# Nanobody mutants against Regulator of nucleoside diphosphate kinase

Target sequence: MLDDHFILTTKDFSILEAMADDPRGRYQLLLPLIRRKIAKAVVVFREDLPDGIASINSRVSFRVNGSARDTRVLSTGQVTAPIGMFLSITTTRGLSLLGLTEGQDMALTDPNGLEDRILLEKVEYQPEASLRERRALNKATNALRQKPLLRIVSSGTGQARHKVPATPDATDDPGPSAA

Starting nanobody, numbered sequentially along the chain: EVQLVESGGGLVQAGGSLRLFCAASGFTFSTWFMAWLRQAPGKRREWVADILGPPIINYADSVKDRFTISRDNAKNTVSLQMNSLKPEDTAIYFCARVSLSRRDYKSFGEDDVDYWGQGTQVTVSS

Co-folded model of the target and the binder:
């Protein structure tokens, strides 16, 4: 089914446009895929990127034709990366993963004539989501520091401490922040 | 073939709650904006809520803080939790898929819908 679209940040979309307009023609073999990504892109601001979408510098887990799961960081760097670390968006696999959502697959057009499918299984780390999480944590921390505290320190009487949670604890963490 | 099938409608007293569900098939659900619209008797269809995923969720002012849209990409469903229901919420509620041709994801309208469900009736009695 070829009705899919891709979700790209404004930054990542601009990088694809620059690759398509490269005056040196460095990405000629990738042009059909670049143009497809551009034509089918829903472009969002970086702060609006939903979780589970593969952006540049995301760590992603994927499979090609159902093979063993591979985990890489999408990069703008070299076409080759150390084993198990980076996958450049200047490669067919890296470019294909860019802008996919968890569970989305697509056809790879291999220059060697084989047509494979690549499936994005999980976004293990997304910079945009991490930034939102840090901003939310900082906001919560600042709200706690600004909140007035009425604390009775004279709880040394023999009454409440036997049956009361020992302190109004700073460990009121409601559990993991990720959904 | 794209299909959107709504469920969960019914009769409820004012102040009550309902949860609507929409089962989607025939397309790659996870990459599409999904929406709920509603049509009260004798009125035009109105936008209720839309979602791509947090933080891209929008609500009509009339339902903000009472309704919550959500989606489950593993099950290809979109849901609408409706709390504190009012008689004014009485309508046929439609699940909708939003056309990809528009880039302004913060301001959709009925003309942006490319597929509709058949709708589910919600009736809020006073």
């Amino acid at each position: 089914m070829l009705d899919d679209h891709f979700i790209l940040t404004t930054k990542d979309f601009s990088i694809l446009e620059a690759m398509a307009d490269d005056p040196r023609g460095r990405y000629q073999l990738l042009l059909p895929l670049i143009r497809r990504k551009i034509a089918k892109a829903v472009v969002v601001f970086r702060e609006d990127l939903p979780d589970g979408i593969a952006s540049i510098n995301s760590r992603v887990s994927f499979r090609v034709n159902g093979s063993a799961r591979d985990t890489r960081v999408l990069s703008t760097g070299q076409v080759t990366a150390p084993i198990g670390m980076f996958l450049s968006i200047t490669t067919t696999r890296g470019l294909s993963l860019l802008g996919l959502t968890e569970g989305q697959d697509m056809a790879l057009t291999d220059p060697n004539g084989l047509e494979d499918r690549i499936l994005l299984e999980k976004v293990e780390y997304q910079p945009e989501a991490s930034l939102r999480e840090r901003r939310a944590l900082n906001k919560a921390t600042n709200a706690l520091r600004q909140k007035p505290l009425l604390r009775i320190v004279s709880s040394g009487t023999g009454q409440a401490r036997h049956k009361v949670p020992a302190t109004p604890d700073a460990t009121d963490d409601p559990g993991p922040s990720a959904a | 073939e794209v299909q959107l099938v709504e469920s969960g409608g019914g009769l409820v007293q004012a102040g009550g709650s309902l949860r609507l569900f929409c089962a989607a098939s025939g397309f790659t659900f996870s990459t599409w904006f999904m929406a709920w619209l509603r049509q009260a008797p004798g009125k035009r269809r109105e936008w209720v809520a839309d979602i791509l995923g947090p933080p891209i969720i929008n609500y009509a002012d009339s339902v903000k803080d009472r309704f919550t849209i959500s989606r489950d990409n593993a099950k290809n469903t979109v849901s609408l939790q409706m709390n504190s229901l009012k008689p004014e919420d009485t309508a046929i509620y439609f699940c909708a898929r939003v056309s990809l041709s528009r880039r302004d994801y913060k301001s959709f309208g009925e003309d942006d819908v490319d597929y509709w469900g058949q709708g589910t009736q919600v009736t809020v009695s006073s």

All structures and binding outcomes described here are computed predictions, and none has been measured at the bench.

## G26Y

True or false: the G26Y mutant is predicted to outperform the starting design, our first incumbent. False, the two are expected to tie.

Neither glycine nor tyrosine at this CDR1 position holds a steady contact with the target, so the ring probably has little to add. Elsewhere, binder L100 gains contact with target V42, while binder T31 loses its backbone hydrogen bond to target H5 and its contact with target Q104. The incumbent stays.

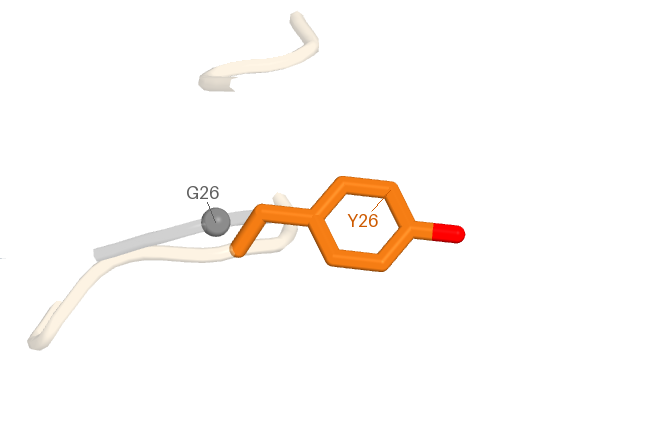
G26Y, with the old side chain gray and the new one orange; target residues, blue in close-ups, are too distant to be drawn here. Throughout, dashed lines are the polar contacts of just the one model drawn; the text counts only contacts that most of the models share.

## Y105R

Is predicted binding gained or reduced with Y105R? Reduced.

In CDR3, Y105 lies against target V44 and D48 and forms hydrogen bonds to D48 and the backbone of target F45. The mutant cannot be placed reliably on the target. Arginine might seem a natural partner for an aspartate, but its flexible chain is probably a poor substitute for a rigid ring bearing a hydroxyl. Y105 is kept.

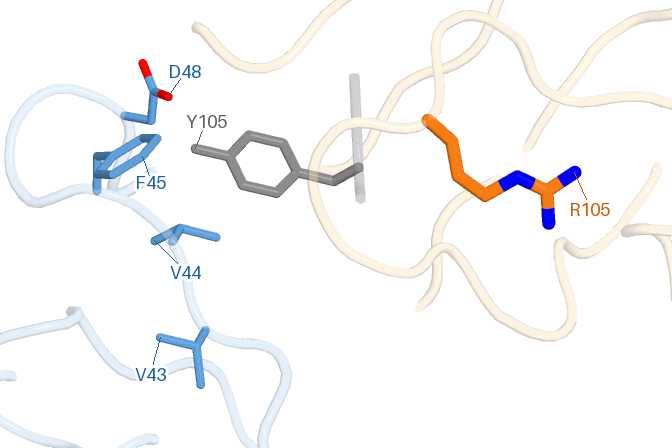
Y105R laid onto the incumbent's pose, with target V43, V44, F45 and D48.

## W32Y

Is the W32Y mutant predicted to be a stronger binder than the incumbent? No, equivalent.

W32 in CDR1 rests against target H5. Tyrosine preserves that ring contact and adds a hydrogen bond to the histidine, and binder L100 picks up target V42. Losses may offset these gains: binder T31 gives up its backbone bond to target H5 and its contact with target Q104, and binder I56 leaves target P50. W32 stays.

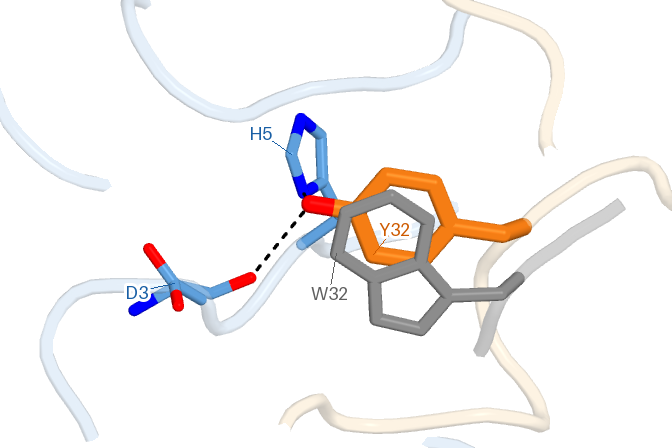
W32Y beside target D3 and H5.

## T31H

Is T31H likely to strengthen binding? No, it is predicted to weaken it.

T31 in CDR1 fits against target H5 and Q104 and makes a backbone hydrogen bond to H5. The mutant's contacts are uncertain, but a histidine ring may be too bulky for a place that suits a small threonine. The change is dropped.

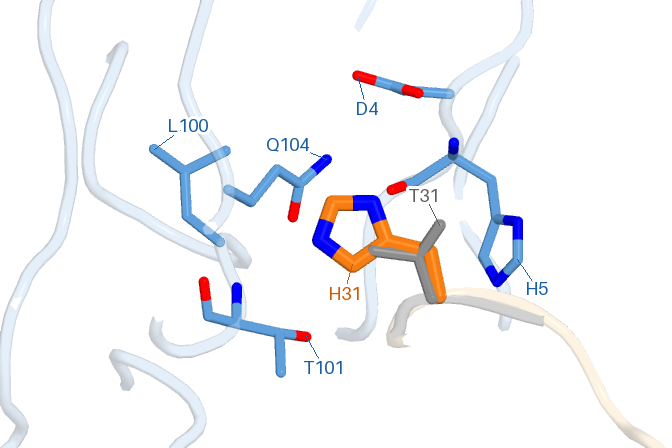
T31H laid onto the incumbent's pose, with target D4, H5, L100, T101 and Q104.

## W32T

Hypothetically, would W32T make this nanobody worse at binding or better? Worse, by prediction.

No dependable arrangement of the complex emerges once this CDR1 tryptophan, which lies against target H5, is gone. Since tyrosine serves equally well and threonine does not, the histidine probably needs a broad aromatic partner. The incumbent keeps W32.

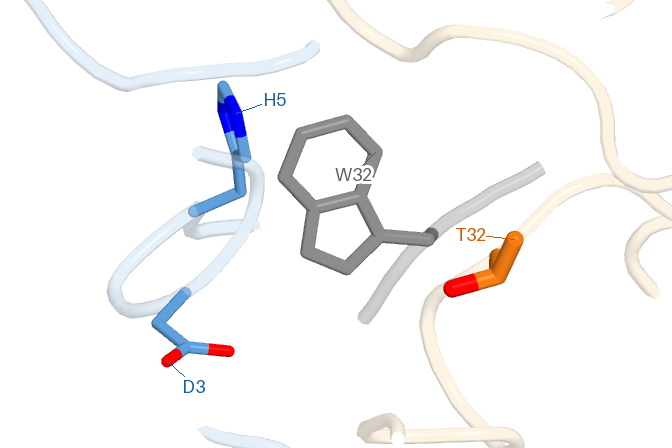
W32T beside target D3 and H5.

## F27H

True or false: the F27H mutant is expected to outperform the incumbent. False, it is predicted to underperform.

F27 in CDR1 only grazes target D3, and the mutant's placement is unclear, so the contacts do not explain the loss. Phenylalanine at this position often tucks into the nanobody itself, and a more polar ring may support the loop less well. F27 remains.

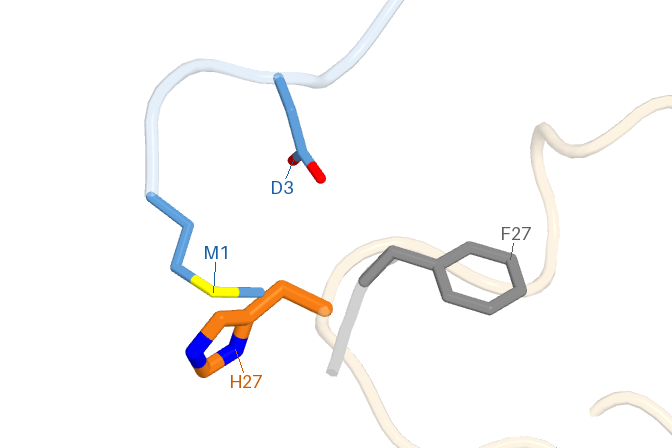
F27H laid onto the incumbent's pose, with target M1 and D3.

## F27R

Is computed binding gained or reduced with F27R? Reduced.

Arginine could in principle pair with target D3, which the CDR1 phenylalanine merely brushes, but there is no trustworthy structure to show such a pairing. Both polar replacements fare worse, which suggests that the loop needs a hydrophobic residue here. The incumbent stands.

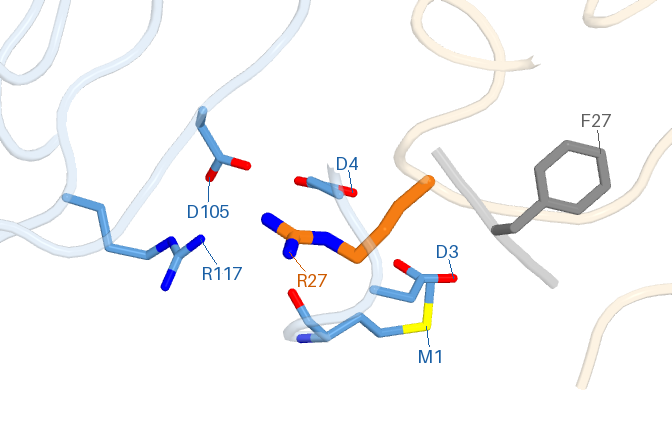
F27R laid onto the incumbent's pose, with target M1, D3, D4, D105 and R117.

## K106R

Is the K106R mutant modelled as a stronger binder than the incumbent? Yes, stronger.

Both lysine and arginine at this CDR3 position form a salt bridge with target D48. Binder L100 gains contact with target V42, while binder F33 loosens from V42 and binder T31 from target Q104. These exchanges do not clearly explain the gain, though arginine's broad, flat charged group may fit the site better. K106R is carried forward in the new incumbent.

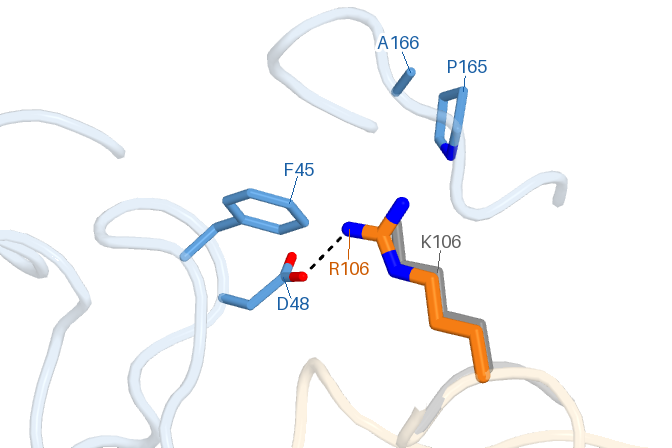
K106R, with the old binder laid onto the new pose, near target F45, D48, P165 and A166.

## R106I

Is R106I likely to strengthen binding? No, it is predicted to weaken it greatly.

Isoleucine cannot make the salt bridge that joins this CDR3 arginine to target D48, and the mutant finds no convincing fit. A short, greasy side chain is presumably a poor neighbour for the carboxylate, whereas lysine and arginine both offer reach and positive charge. R106 stays.

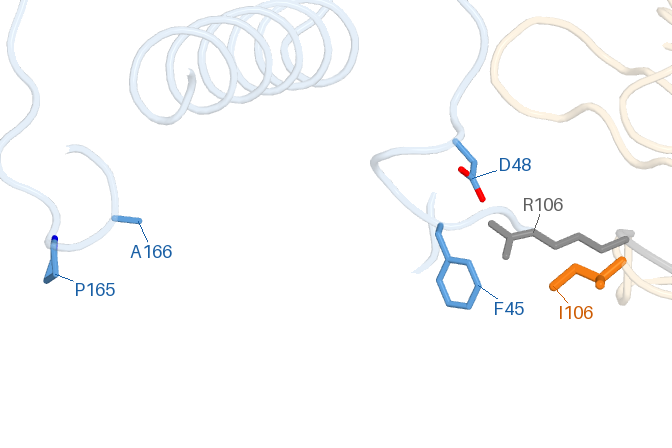
R106I near target F45, D48, P165 and A166.

## P55Q

Would P55Q make the modelled binding worse or better? Far worse.

P55 in CDR2 nestles against target D48 and R132. Glutamine could in principle hydrogen-bond to either, yet the mutant's position on the target is unresolved. Proline is compact and restricts the backbone, so replacing it may spoil both the close fit and the loop's shape. P55 is retained.

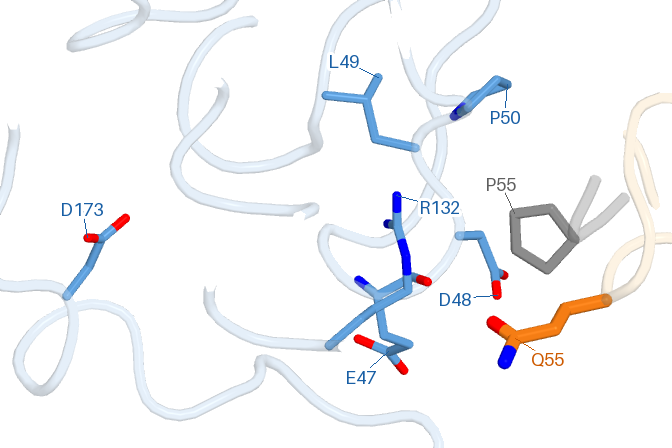
P55Q among target E47, D48, L49, P50, R132 and D173.

## T28S

True or false: the T28S mutant would outperform the incumbent in predicted binding. False, the two would tie.

Threonine and serine at this CDR1 position both hydrogen-bond to target D4, although the nanobody sits somewhat differently in the mutant. The shared hydroxyl appears to be the useful part, and threonine's methyl group dispensable. The incumbent keeps T28.

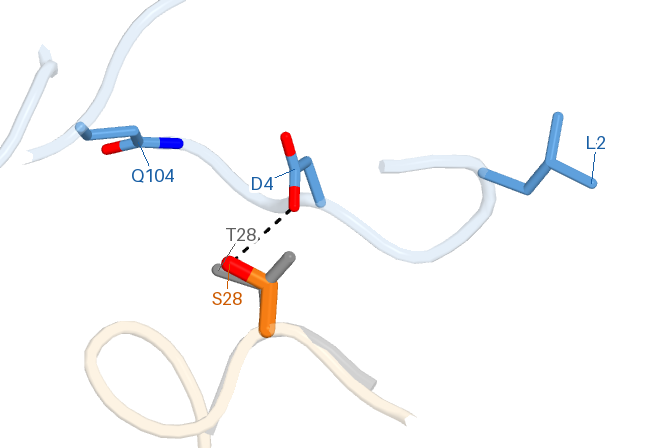
T28S near target L2, D4 and Q104.

## F33I

Is binding expected to be gained or reduced with F33I? Reduced.

In the incumbent, F33 of CDR1 makes only glancing contact with target V42, and the mutant yields no reliable complex, so the contacts say little about why. The flat ring may brace neighbouring binder loops in a way that branched isoleucine cannot. F33 stays.

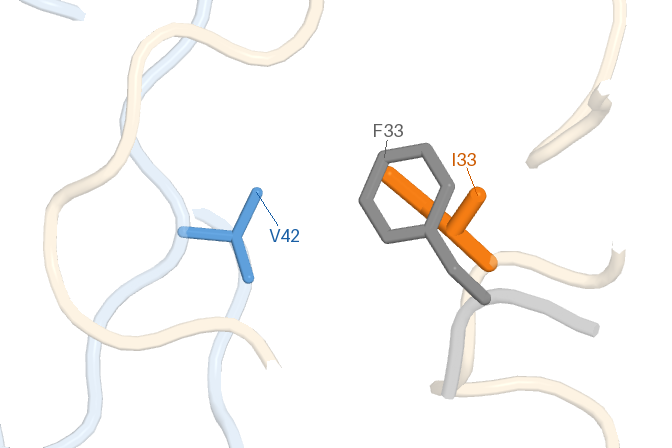
F33I beside target V42.

## S30V

Is the S30V mutant a stronger predicted binder than the incumbent? Yes, stronger.

S30 in CDR1 scarcely reaches target T101, whereas valine settles against it, and no other contact changes. Valine's branched nonpolar side chain probably fills a small gap and suits the methyl group of the target's threonine. S30V joins K106R in the incumbent.

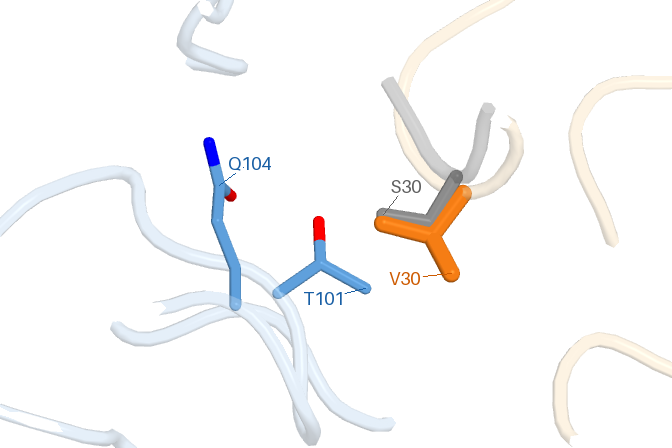
S30V near target T101 and Q104.

## L100P

Is L100P likely to strengthen binding? Yes, that is the prediction.

Binder L100 in CDR3 touches target H5 and V42, and proline keeps only the H5 contact. Added contact therefore does not explain the gain. One possibility is that proline stiffens CDR3 in a shape suited to the target. L100P is carried forward with S30V and K106R.

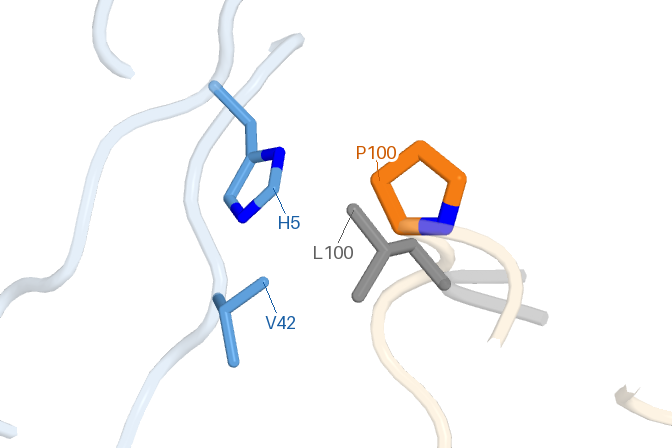
L100P near target H5 and V42.

## Y105N

Hypothetically, would Y105N make binding worse or better? Much worse, as computed.

The CDR3 tyrosine covers target V44 and D48 while hydrogen-bonding to D48 and the backbone of target F45. How the mutant would sit is uncertain. Asparagine can form hydrogen bonds too, but it is probably too short to reach these partners and, like arginine, it lacks the aromatic ring. Y105 remains.

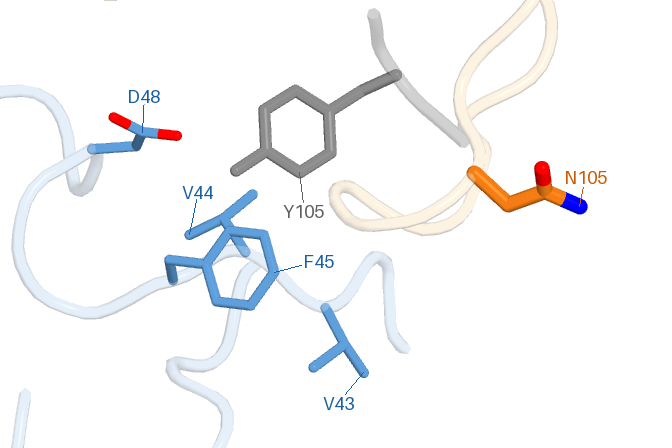
Y105N laid onto the incumbent's pose, with target V43, V44, F45 and D48.

## R102G

True or false: the R102G mutant is predicted to outperform the incumbent. False, it is expected to fall far short.

R102 in CDR3 leans against target F13, whereas glycine makes a backbone-to-backbone hydrogen bond with target A41. Binder W32 gains contact with target D3 and a backbone hydrogen bond to target H5, and binder P100 meets target K40. However, binder Y105 loses its bond to the backbone of target F45 and its close fit against target D48. A more flexible loop may be rearranging at the tyrosine's expense, a cost the new contacts apparently cannot repay. R102 is kept.

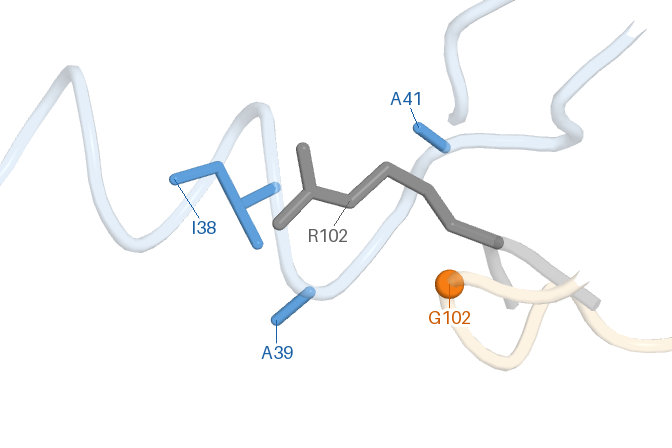
R102G, with the old binder laid onto the new pose, near target I38, A39 and A41.

## W32T in the S30V+L100P+K106R design

Is predicted binding gained or reduced when W32T is made in this incumbent? Greatly reduced.

Tryptophan lies against target H5, while threonine holds no steady contact with the target. Its CDR1 neighbour T31 also loses its backbone bond to target H5 and its contact with target Q104. The large side chain thus seems both to supply a contact and to help seat the loop. W32 stays.

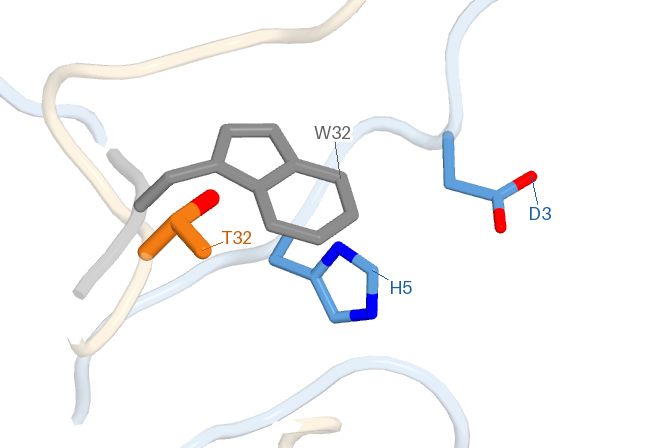
W32T in the S30V+L100P+K106R design, beside target D3 and H5.

## S30V+L100P+K106R

The best design of the series carries S30V+L100P+K106R. Its predicted binding is far better than that of the starting design, and confidence in its modelled interface is moderate.

Final sequence: EVQLVESGGGLVQAGGSLRLFCAASGFTFVTWFMAWLRQAPGKRREWVADILGPPIINYADSVKDRFTISRDNAKNTVSLQMNSLKPEDTAIYFCARVSPSRRDYRSFGEDDVDYWGQGTQVTVSS

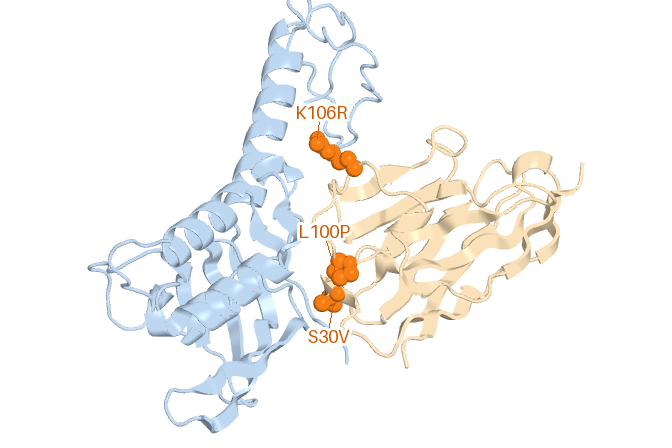
The whole final complex, with the target pale blue, the binder pale orange and the side chains changed by S30V+L100P+K106R as orange spheres.

## What this target wants from a binder

The predictions favor a binder that engages the patch around target V44, F45 and D48 with a tyrosine at binder position 105, combining a ring with a hydrogen-bonding tip. Binder position 106 does best with a long, positive side chain, arginine ahead of lysine. In the final model that arginine lies against target F45 and the salt bridge is no longer seen, so charge may be only part of its value. Nearby, binder P55 fits against target D48 and R132, while the hydrophobic binder residues L52 and I56, untested here, both meet target P50.

Around target H5, the predictions favor a small threonine at binder position 31, tryptophan or tyrosine at 32, and proline over leucine at 100. At the edges, they favor a hydroxyl at binder position 28 for target D4, valine at 30 for target T101, and arginine's long side chain at 102 for target F13.

The changes they disfavor in the binder are removing the aromatic ring at 32 or 105, putting histidine at 31 or isoleucine at 106, and those that may loosen a loop, such as P55Q and R102G. They also favor keeping binder F27 and F33, a reminder that a residue with little target contact is not necessarily free to change.